The target was a bacterial alpha/beta hydrolase, possibly a single domain of the full protein. The site engaged by the binder, a nanobody (VHH), combined a helical surface, neighbouring strands and loops near the N-terminus.

Target sequence: MAGEPRLETTVHVAGGSFGGDGPDSLRNPALYIGGDEDFATANMERDYTNTDVPVWFNVLDDTDHIYATRNGRHLITAWLRWHLADEEFRRTEDFLSPDCTFCGLGEVRHKNW

Starting nanobody: QVQLQESGGGLVQAGGSLRLSCKASGITFSDLLVTWYRQAPGKERELVALIFDDDLPLTVDSVKGRFTISRDNVQNTVYLEMNNLKPEDTAVYYCNAIDLRYFEDYWGQGTQVTVSS

Co-folded model of the target and the binder:
């Protein structure tokens, strides 16, 4: 069977990854989601610091390791629609503006846009 | 043991319709990202549609308006409804499910879709 295909973005939640590339070999824009109550968040913060691709990271309020995907589910969907379905309005409205839709879920940082 | 089984492929004339199914056993779809990929001969496997959570479907531009992804958590099955099929839709279609918390994914064996002109 063919291996996992490399996608035009990667998603990293609570230390896991989707999209083919791991944090040390990123080639496309990356989303990071951590919880403020999750030890894995520190590792993701280090990975964020070391990456050179466009990246957006939210450390979700009141979120531990088990709930990070669930609490971030709409954020993940919007990200995938932006990058995989070419819904370009989401760049500003959902992620990069100061009033972005997903900015209120926790502490946001991004770089290389 | 986790298994994904695709079905519903076949031969259809251009303009026709098919519904693909991906049925899971050994795992519940409700908290997973479920994706349909396709691979035409000699081409790279490409994303077609995905669904995350029960009601958040996404389709890529090349099939937007023609394909619809949906999930039935009672039957533990994800569907790809394909309408207005074109010869360029000819491919093996694969179902993938991934749990983003544990970096584990599962693949079906694929189902062939052939669209004749």

Residues were numbered sequentially along each chain, not by an antibody scheme. On the target, the helical surface ran from His65 to Ala85, and the strands contributed Val11, Val13 and Gly16 to Phe18. All structures and effects described here were computed, and none was measured experimentally. Every mutation was in the nanobody, and each variant was built on and compared with the current lead, initially the starting design.

## Variant 1: Phe52Asn

Phe52 in CDR2 lay against the target's Thr69, Arg73 and Ile76. Replacing it with asparagine was predicted to be severely damaging, and the mutation was dropped. The complex could not be modelled with confidence. A small polar amide probably could not replace the broad nonpolar surface that the ring offered these helical residues.

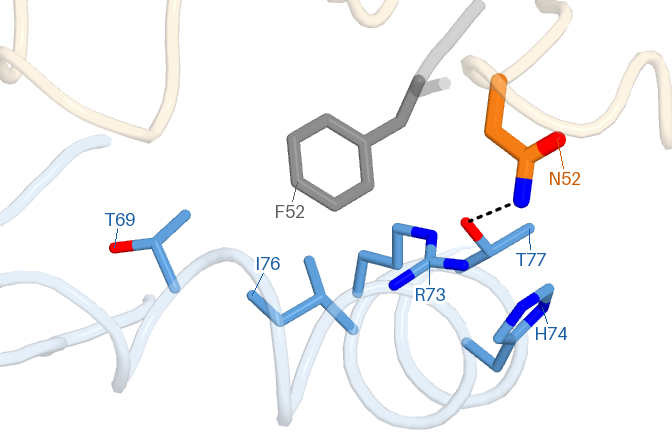
Phe52Asn near target Thr69, Arg73 and Ile76, with the old side chain in gray, the new one in orange and target residues in blue. Throughout, dashed lines are the polar contacts of just the one model drawn; the text counts only contacts that most of the models share.

## Variant 2: Leu33Phe/Asp53Glu

Leu33 in CDR1 contacted the target's Phe18, while Asp53 in CDR2 only grazed Arg73 and His74. Predicted binding was reduced, and neither mutation was kept. No reliable binding arrangement emerged. Both side chains had grown, so crowding was plausible, but either could have been responsible.

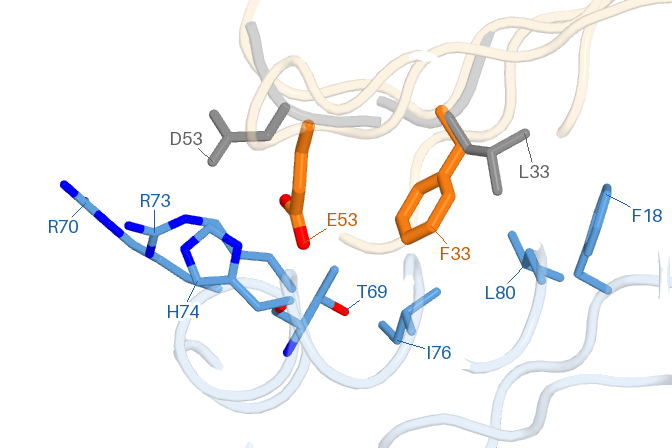
Leu33Phe/Asp53Glu overlaid on the earlier pose, near target Phe18, Arg73 and His74.

## Variant 3: Leu100Tyr/Phe103Thr

In CDR3, Leu100 nestled against the target's Val13, Phe18 and Ile76, and Phe103 covered Gly16 and Ser17. The pair was expected to hurt greatly and was discarded. Its position on the target was uncertain. Tyrosine may have been too bulky for the leucine's hydrophobic niche, or threonine too small to cover the strand.

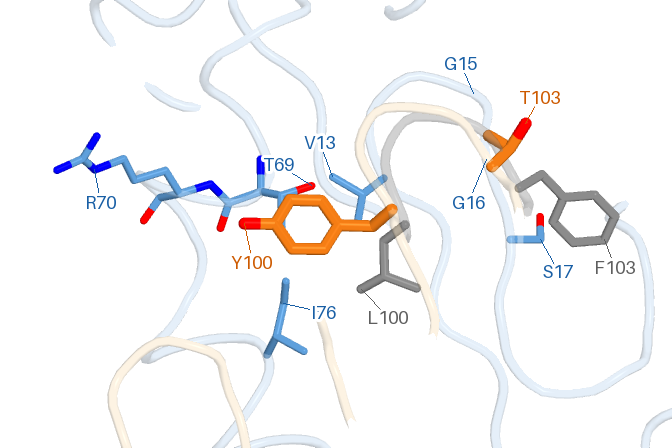
Leu100Tyr/Phe103Thr placed on the earlier pose, with target Val13, Gly16, Ser17 and Ile76.

## Variant 4: Leu50Tyr/Leu100Gln

Leu50 in CDR2 touched the target's Leu80, and Leu100 touched Val13, Phe18 and Ile76. This combination was predicted to be very harmful, so the starting design remained the current lead. The modelling gave no dependable complex. Both mutations brought polar groups to hydrophobic contacts, where shedding water may have gone uncompensated.

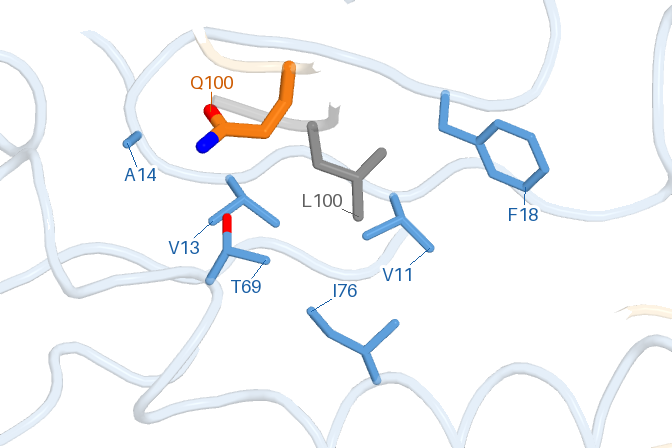
Leu100Gln on the earlier pose, among target Val13, Phe18 and Ile76.

## Variant 5: Phe52Glu/Thr59Phe

Phe52 rested on the target's Thr69, Arg73 and Ile76, whereas Thr59, also in CDR2, made marginal contact with Ala85. Predicted binding was sharply reduced, and the variant was set aside. It had no trustworthy pose. Glutamate might in principle have paired with Arg73, but losing the ring, as in variant 1, could suffice to explain the result.

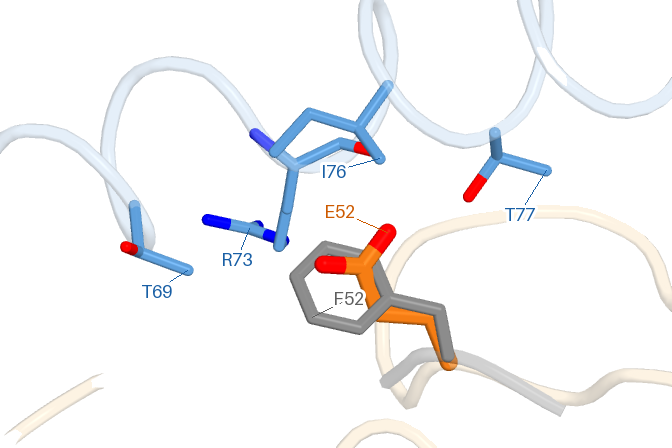
Phe52Glu superposed on the earlier pose, beside target Thr69, Arg73 and Ile76.

## Variant 6: Leu50Pro/Leu100Tyr

The original leucines met the target's Leu80 from position 50 and Val13, Phe18 and Ile76 from position 100. Changing both was predicted to be highly damaging, and neither change was retained. The nanobody could not be placed reliably. Leu100Tyr, shared with variant 3, was a suspect, although proline could also have distorted the backbone at the base of CDR2.

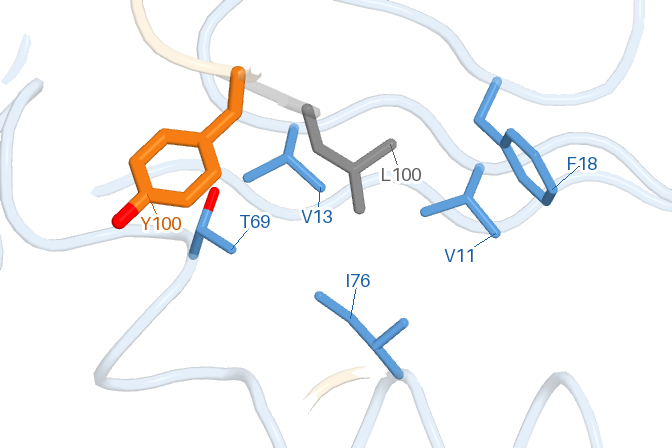
Leu100Tyr laid over the earlier pose, with target Val13, Phe18 and Ile76.

## Variant 7: Arg101Phe

Arg101 in CDR3 leaned on the target's Thr69. Phenylalanine was predicted to be tolerated, with essentially no change, and the current lead stayed in place. The new ring found no consistent partner. Leu100 took over contact with Thr69 from Phe52 while leaving Val13 and Ile76. The arginine side chain therefore seemed to contribute little in this design.

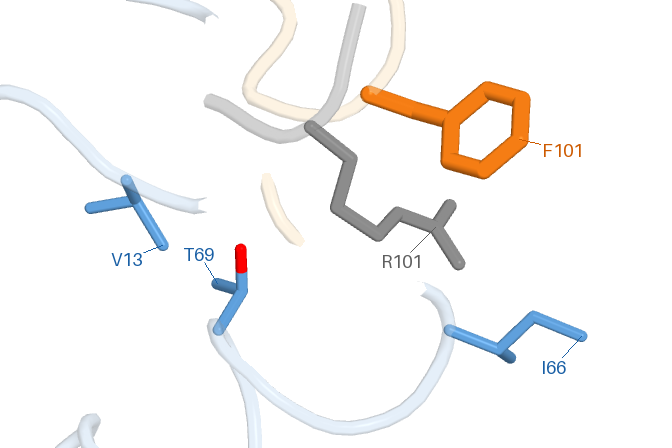
Arg101Phe with target Val13, Ile66 and Thr69.

## Variant 8: Phe52Ser/Leu56Val

Phe52 contacted the target's Thr69, Arg73 and Ile76, and its CDR2 neighbour Leu56 contacted Thr77. Shortening both was expected to hurt, and the pair was not adopted. No convincing complex was obtained. Lost packing against the helix was the likely cause, though this did not explain why the predicted loss was milder than with Phe52Asn alone.

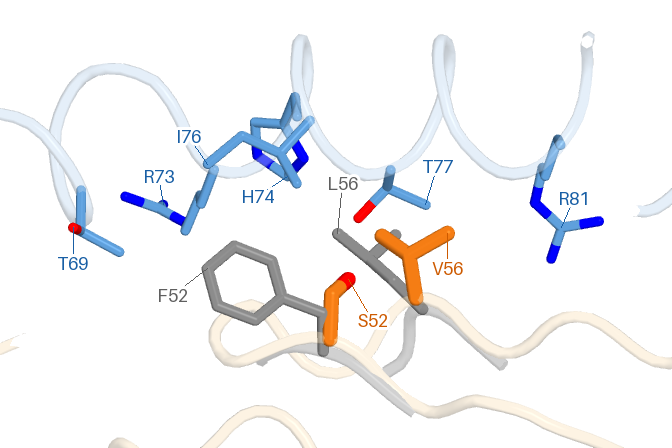
Phe52Ser/Leu56Val set on the earlier pose, near target Thr69, Arg73, Ile76 and Thr77.

## Variant 9: Phe103Tyr

Phe103 lay over the target's Gly16 and Ser17. Adding a hydroxyl to its ring was predicted to be advantageous, and this variant became the current lead.

Tyr103 sat against Gly15 and formed a backbone-to-backbone hydrogen bond with it. Leu100 bonded likewise to Gly16, giving up contact with Phe18 and Ile76. The nanobody's Leu50 reached Phe18, and its Asp31 gained a salt bridge to Arg73. Because the new hydrogen bonds involved main-chain atoms, the hydroxyl probably acted indirectly, by reseating CDR3 along a stretch where glycines left the target's backbone accessible.

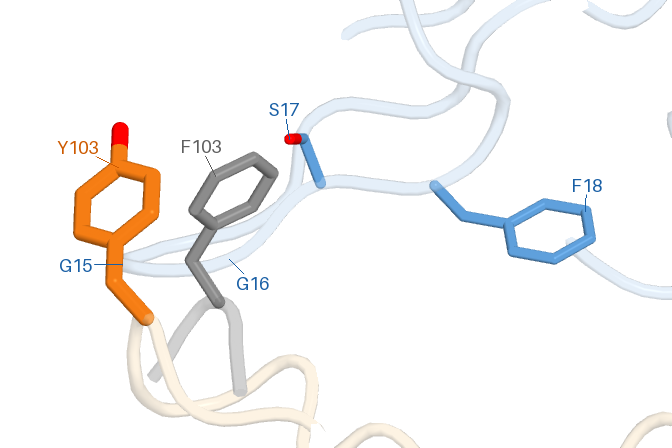
Phe103Tyr alongside target Gly15, Gly16, Ser17 and Phe18.

## Variant 10: Leu100Val/Arg101Thr

Leu100 now contacted the target's Val13, Ser17 and Thr69 and bonded to the backbone of Gly16. Arg101 touched Ile66 and made a backbone hydrogen bond to His65. Predicted binding was greatly reduced by the double mutation, which was rejected. The binding geometry was unresolved. Adjacent beta-branched residues may have disfavoured the loop's shape, or valine may have lacked the leucine's reach.

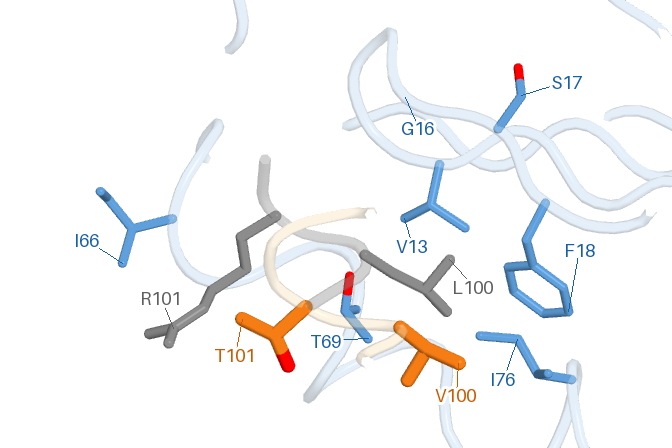
Leu100Val/Arg101Thr with target Val13, Gly16, Ser17, Ile66 and Thr69.

## Variant 11: Ile98Phe/Leu100Ser

Ile98 in CDR3 abutted the target's Phe18, and Leu100 lay against Val13, Ser17 and Thr69 while bonding to Gly16. These mutations were predicted to be strongly harmful and were left behind. The model did not settle on a credible pose. Serine would have removed most of the leucine's nonpolar surface, and the added ring may have crowded Phe18.

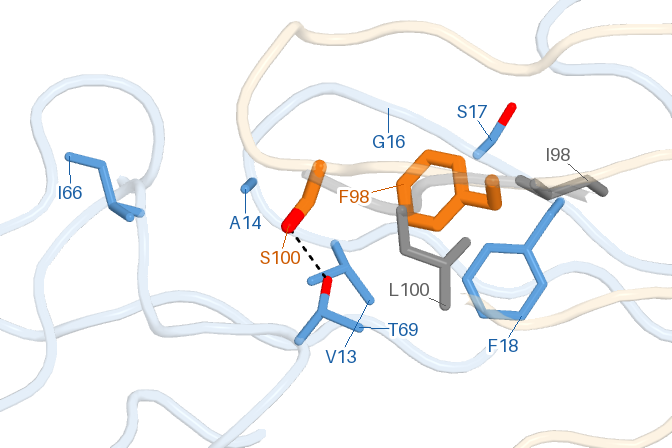
Ile98Phe/Leu100Ser near target Val13, Ser17, Phe18 and Thr69.

## Variant 12: Asp31Glu/Leu100Lys

Asp31 in CDR1 formed salt bridges with the target's Arg70 and Arg73, and Leu100 held its place at Val13, Gly16, Ser17 and Thr69. The changes were expected to hurt badly, leaving the Phe103Tyr design as the current lead. Confidence in the modelled complex was low. Since glutamate preserved the acidic charge, a lysine charge beside Val13 seemed the likelier problem, but the two were not separated.

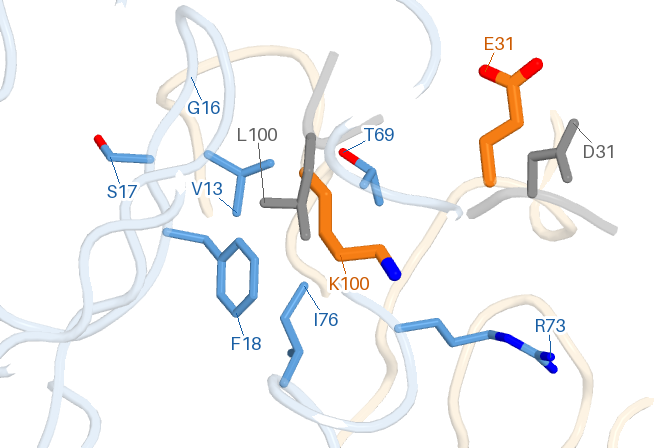
Asp31Glu/Leu100Lys with target Val13, Gly16, Thr69 and Arg73.

## Variant 13: Pro57Ala/Arg101Asn

Pro57 in CDR2 made a backbone hydrogen bond to the target's Arg81. Arg101 made one to His65 and touched Ile66. Predicted binding was improved, and both mutations entered the current lead.

Asn101 kept the His65 and Ile66 contacts, added a backbone-to-backbone bond with Gly15, and hydrogen-bonded to the main chain of Ile66 and to both the main chain and side chain of Thr69. Ala57 scarcely reached Arg81, which instead bonded to the nanobody's Asp55. Asp53 replaced Asp31 as the salt-bridge partner of Arg73, and Leu56 reached Leu80, while hydrogen bonds from Phe52 to Arg73 and Asp53 to His74 disappeared. A short amide, able to donate and accept hydrogen bonds, plausibly suited the exposed helical backbone, but CDR2 also rearranged, so neither mutation could be credited alone.

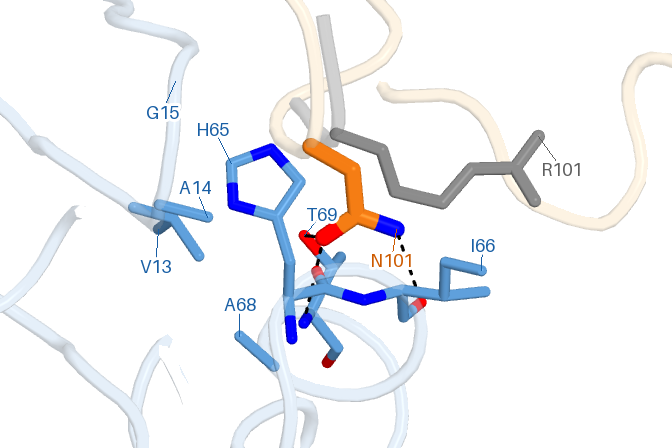
Arg101Asn beside target Gly15, His65, Ile66 and Thr69.

## Variant 14: Leu33Ile/Ile98Lys

Leu33 and Ile98 both pressed against the target's Phe18. Together the mutations were predicted to be helpful, and both were carried forward in a new current lead.

Ile33 stayed on Phe18. Lys98 lay along Ser17 and Phe18, hydrogen-bonded to the Ser17 backbone and formed a salt bridge with Glu4. Leu100 regained Phe18 and left Thr69, and the nanobody's Tyr102 met His65. Lysine probably preserved nonpolar packing through its long chain while bringing a positive charge to Glu4, which otherwise faced the nanobody's acidic Asp105. Its contribution was not isolated from that of Ile33.

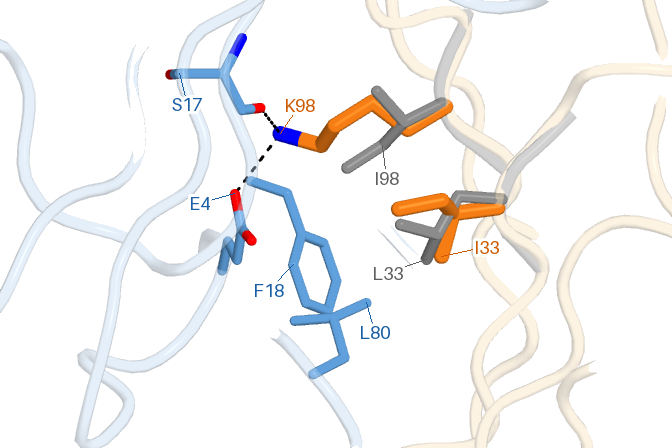
Leu33Ile/Ile98Lys with target Glu4, Ser17 and Phe18.

## Variant 15: Leu32Lys

Leu32 in CDR1 had no persistent contact with the target. Lysine here was predicted to be severely damaging and was not kept.

Lys32 had no lasting partner either, but the nanobody shifted. Ile33 moved from Phe18 to Leu80, Asp31 lost its salt bridge to Arg70, and framework Tyr37 left Pro5. Leu47 and Leu100 gained contacts with Leu84 and Val11, respectively. Direct contacts at position 32 did not explain the loss; the leucine may have supported the shape of CDR1 from within.

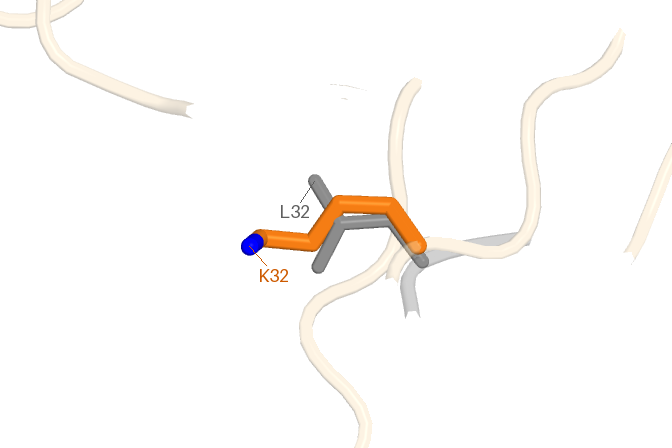
Leu32Lys with the earlier nanobody superposed on the new pose and no target residue close enough to be drawn.

## Variant 16: Phe52Leu/Asn101Tyr

Phe52 still covered the target's Thr69, Arg73 and Ile76, and Asn101 hydrogen-bonded to Gly15, His65, Ile66 and Thr69. Predicted binding was drastically reduced, and the current lead was retained. No well-defined complex resulted. The variant removed both the ring and the amide. As phenylalanine had earlier been tolerated at position 101, bulk there was not a sufficient explanation.

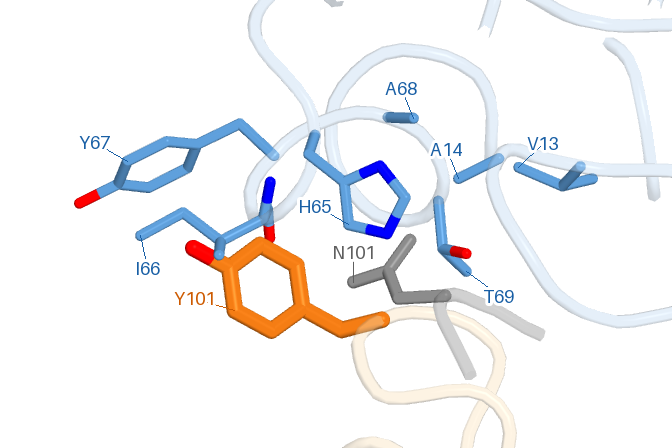
Asn101Tyr mapped onto the earlier pose, near target His65, Ile66 and Thr69.

## The final design and the target's preferences

The best design was variant 14, carrying Leu33Ile/Pro57Ala/Ile98Lys/Arg101Asn/Phe103Tyr. Its predicted binding was greatly improved over the start, and its interface was modelled with confidence.

Final nanobody: QVQLQESGGGLVQAGGSLRLSCKASGITFSDLIVTWYRQAPGKERELVALIFDDDLALTVDSVKGRFTISRDNVQNTVYLEMNNLKPEDTAVYYCNAKDLNYYEDYWGQGTQVTVSS

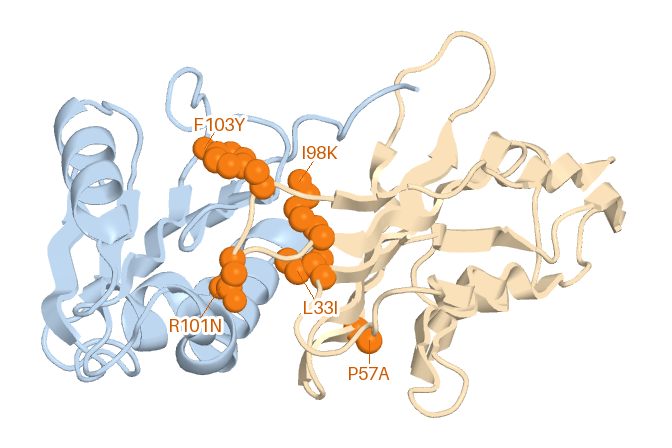
The whole final complex, with the target in pale blue, the nanobody in pale orange and side chains that differ from the start as orange spheres.

The predictions favoured a nonpolar core. Nanobody Phe52 covered the target's Thr69, Arg73 and Ile76, Leu100 lay on Val13, Ser17 and Phe18, and aliphatic residues at positions 33 and 50 also met Phe18. Leu56 and Leu58 extended the packing along the helix to Leu80 and Leu84.

Around this core, they favoured precisely placed polar groups: tyrosine at position 103 against Gly15 and, within beneficial pairs, asparagine at 101 for the backbone around Ile66 and Thr69 and lysine at 98 for Glu4. Aspartates at 31 and 53 complemented the target's Arg70 and Arg73. Like charges persisted between nanobody Asp61 and target Asp86, and between nanobody Asp105 and target Glu4, and relieving them was not tested.

The predictions argued against replacing Phe52 or Leu100, since every variant that did so fared worse, although Leu100 was never mutated alone. They also argued against lysine at position 32, where a mutation away from any steady target contact was enough to shift the modelled interface.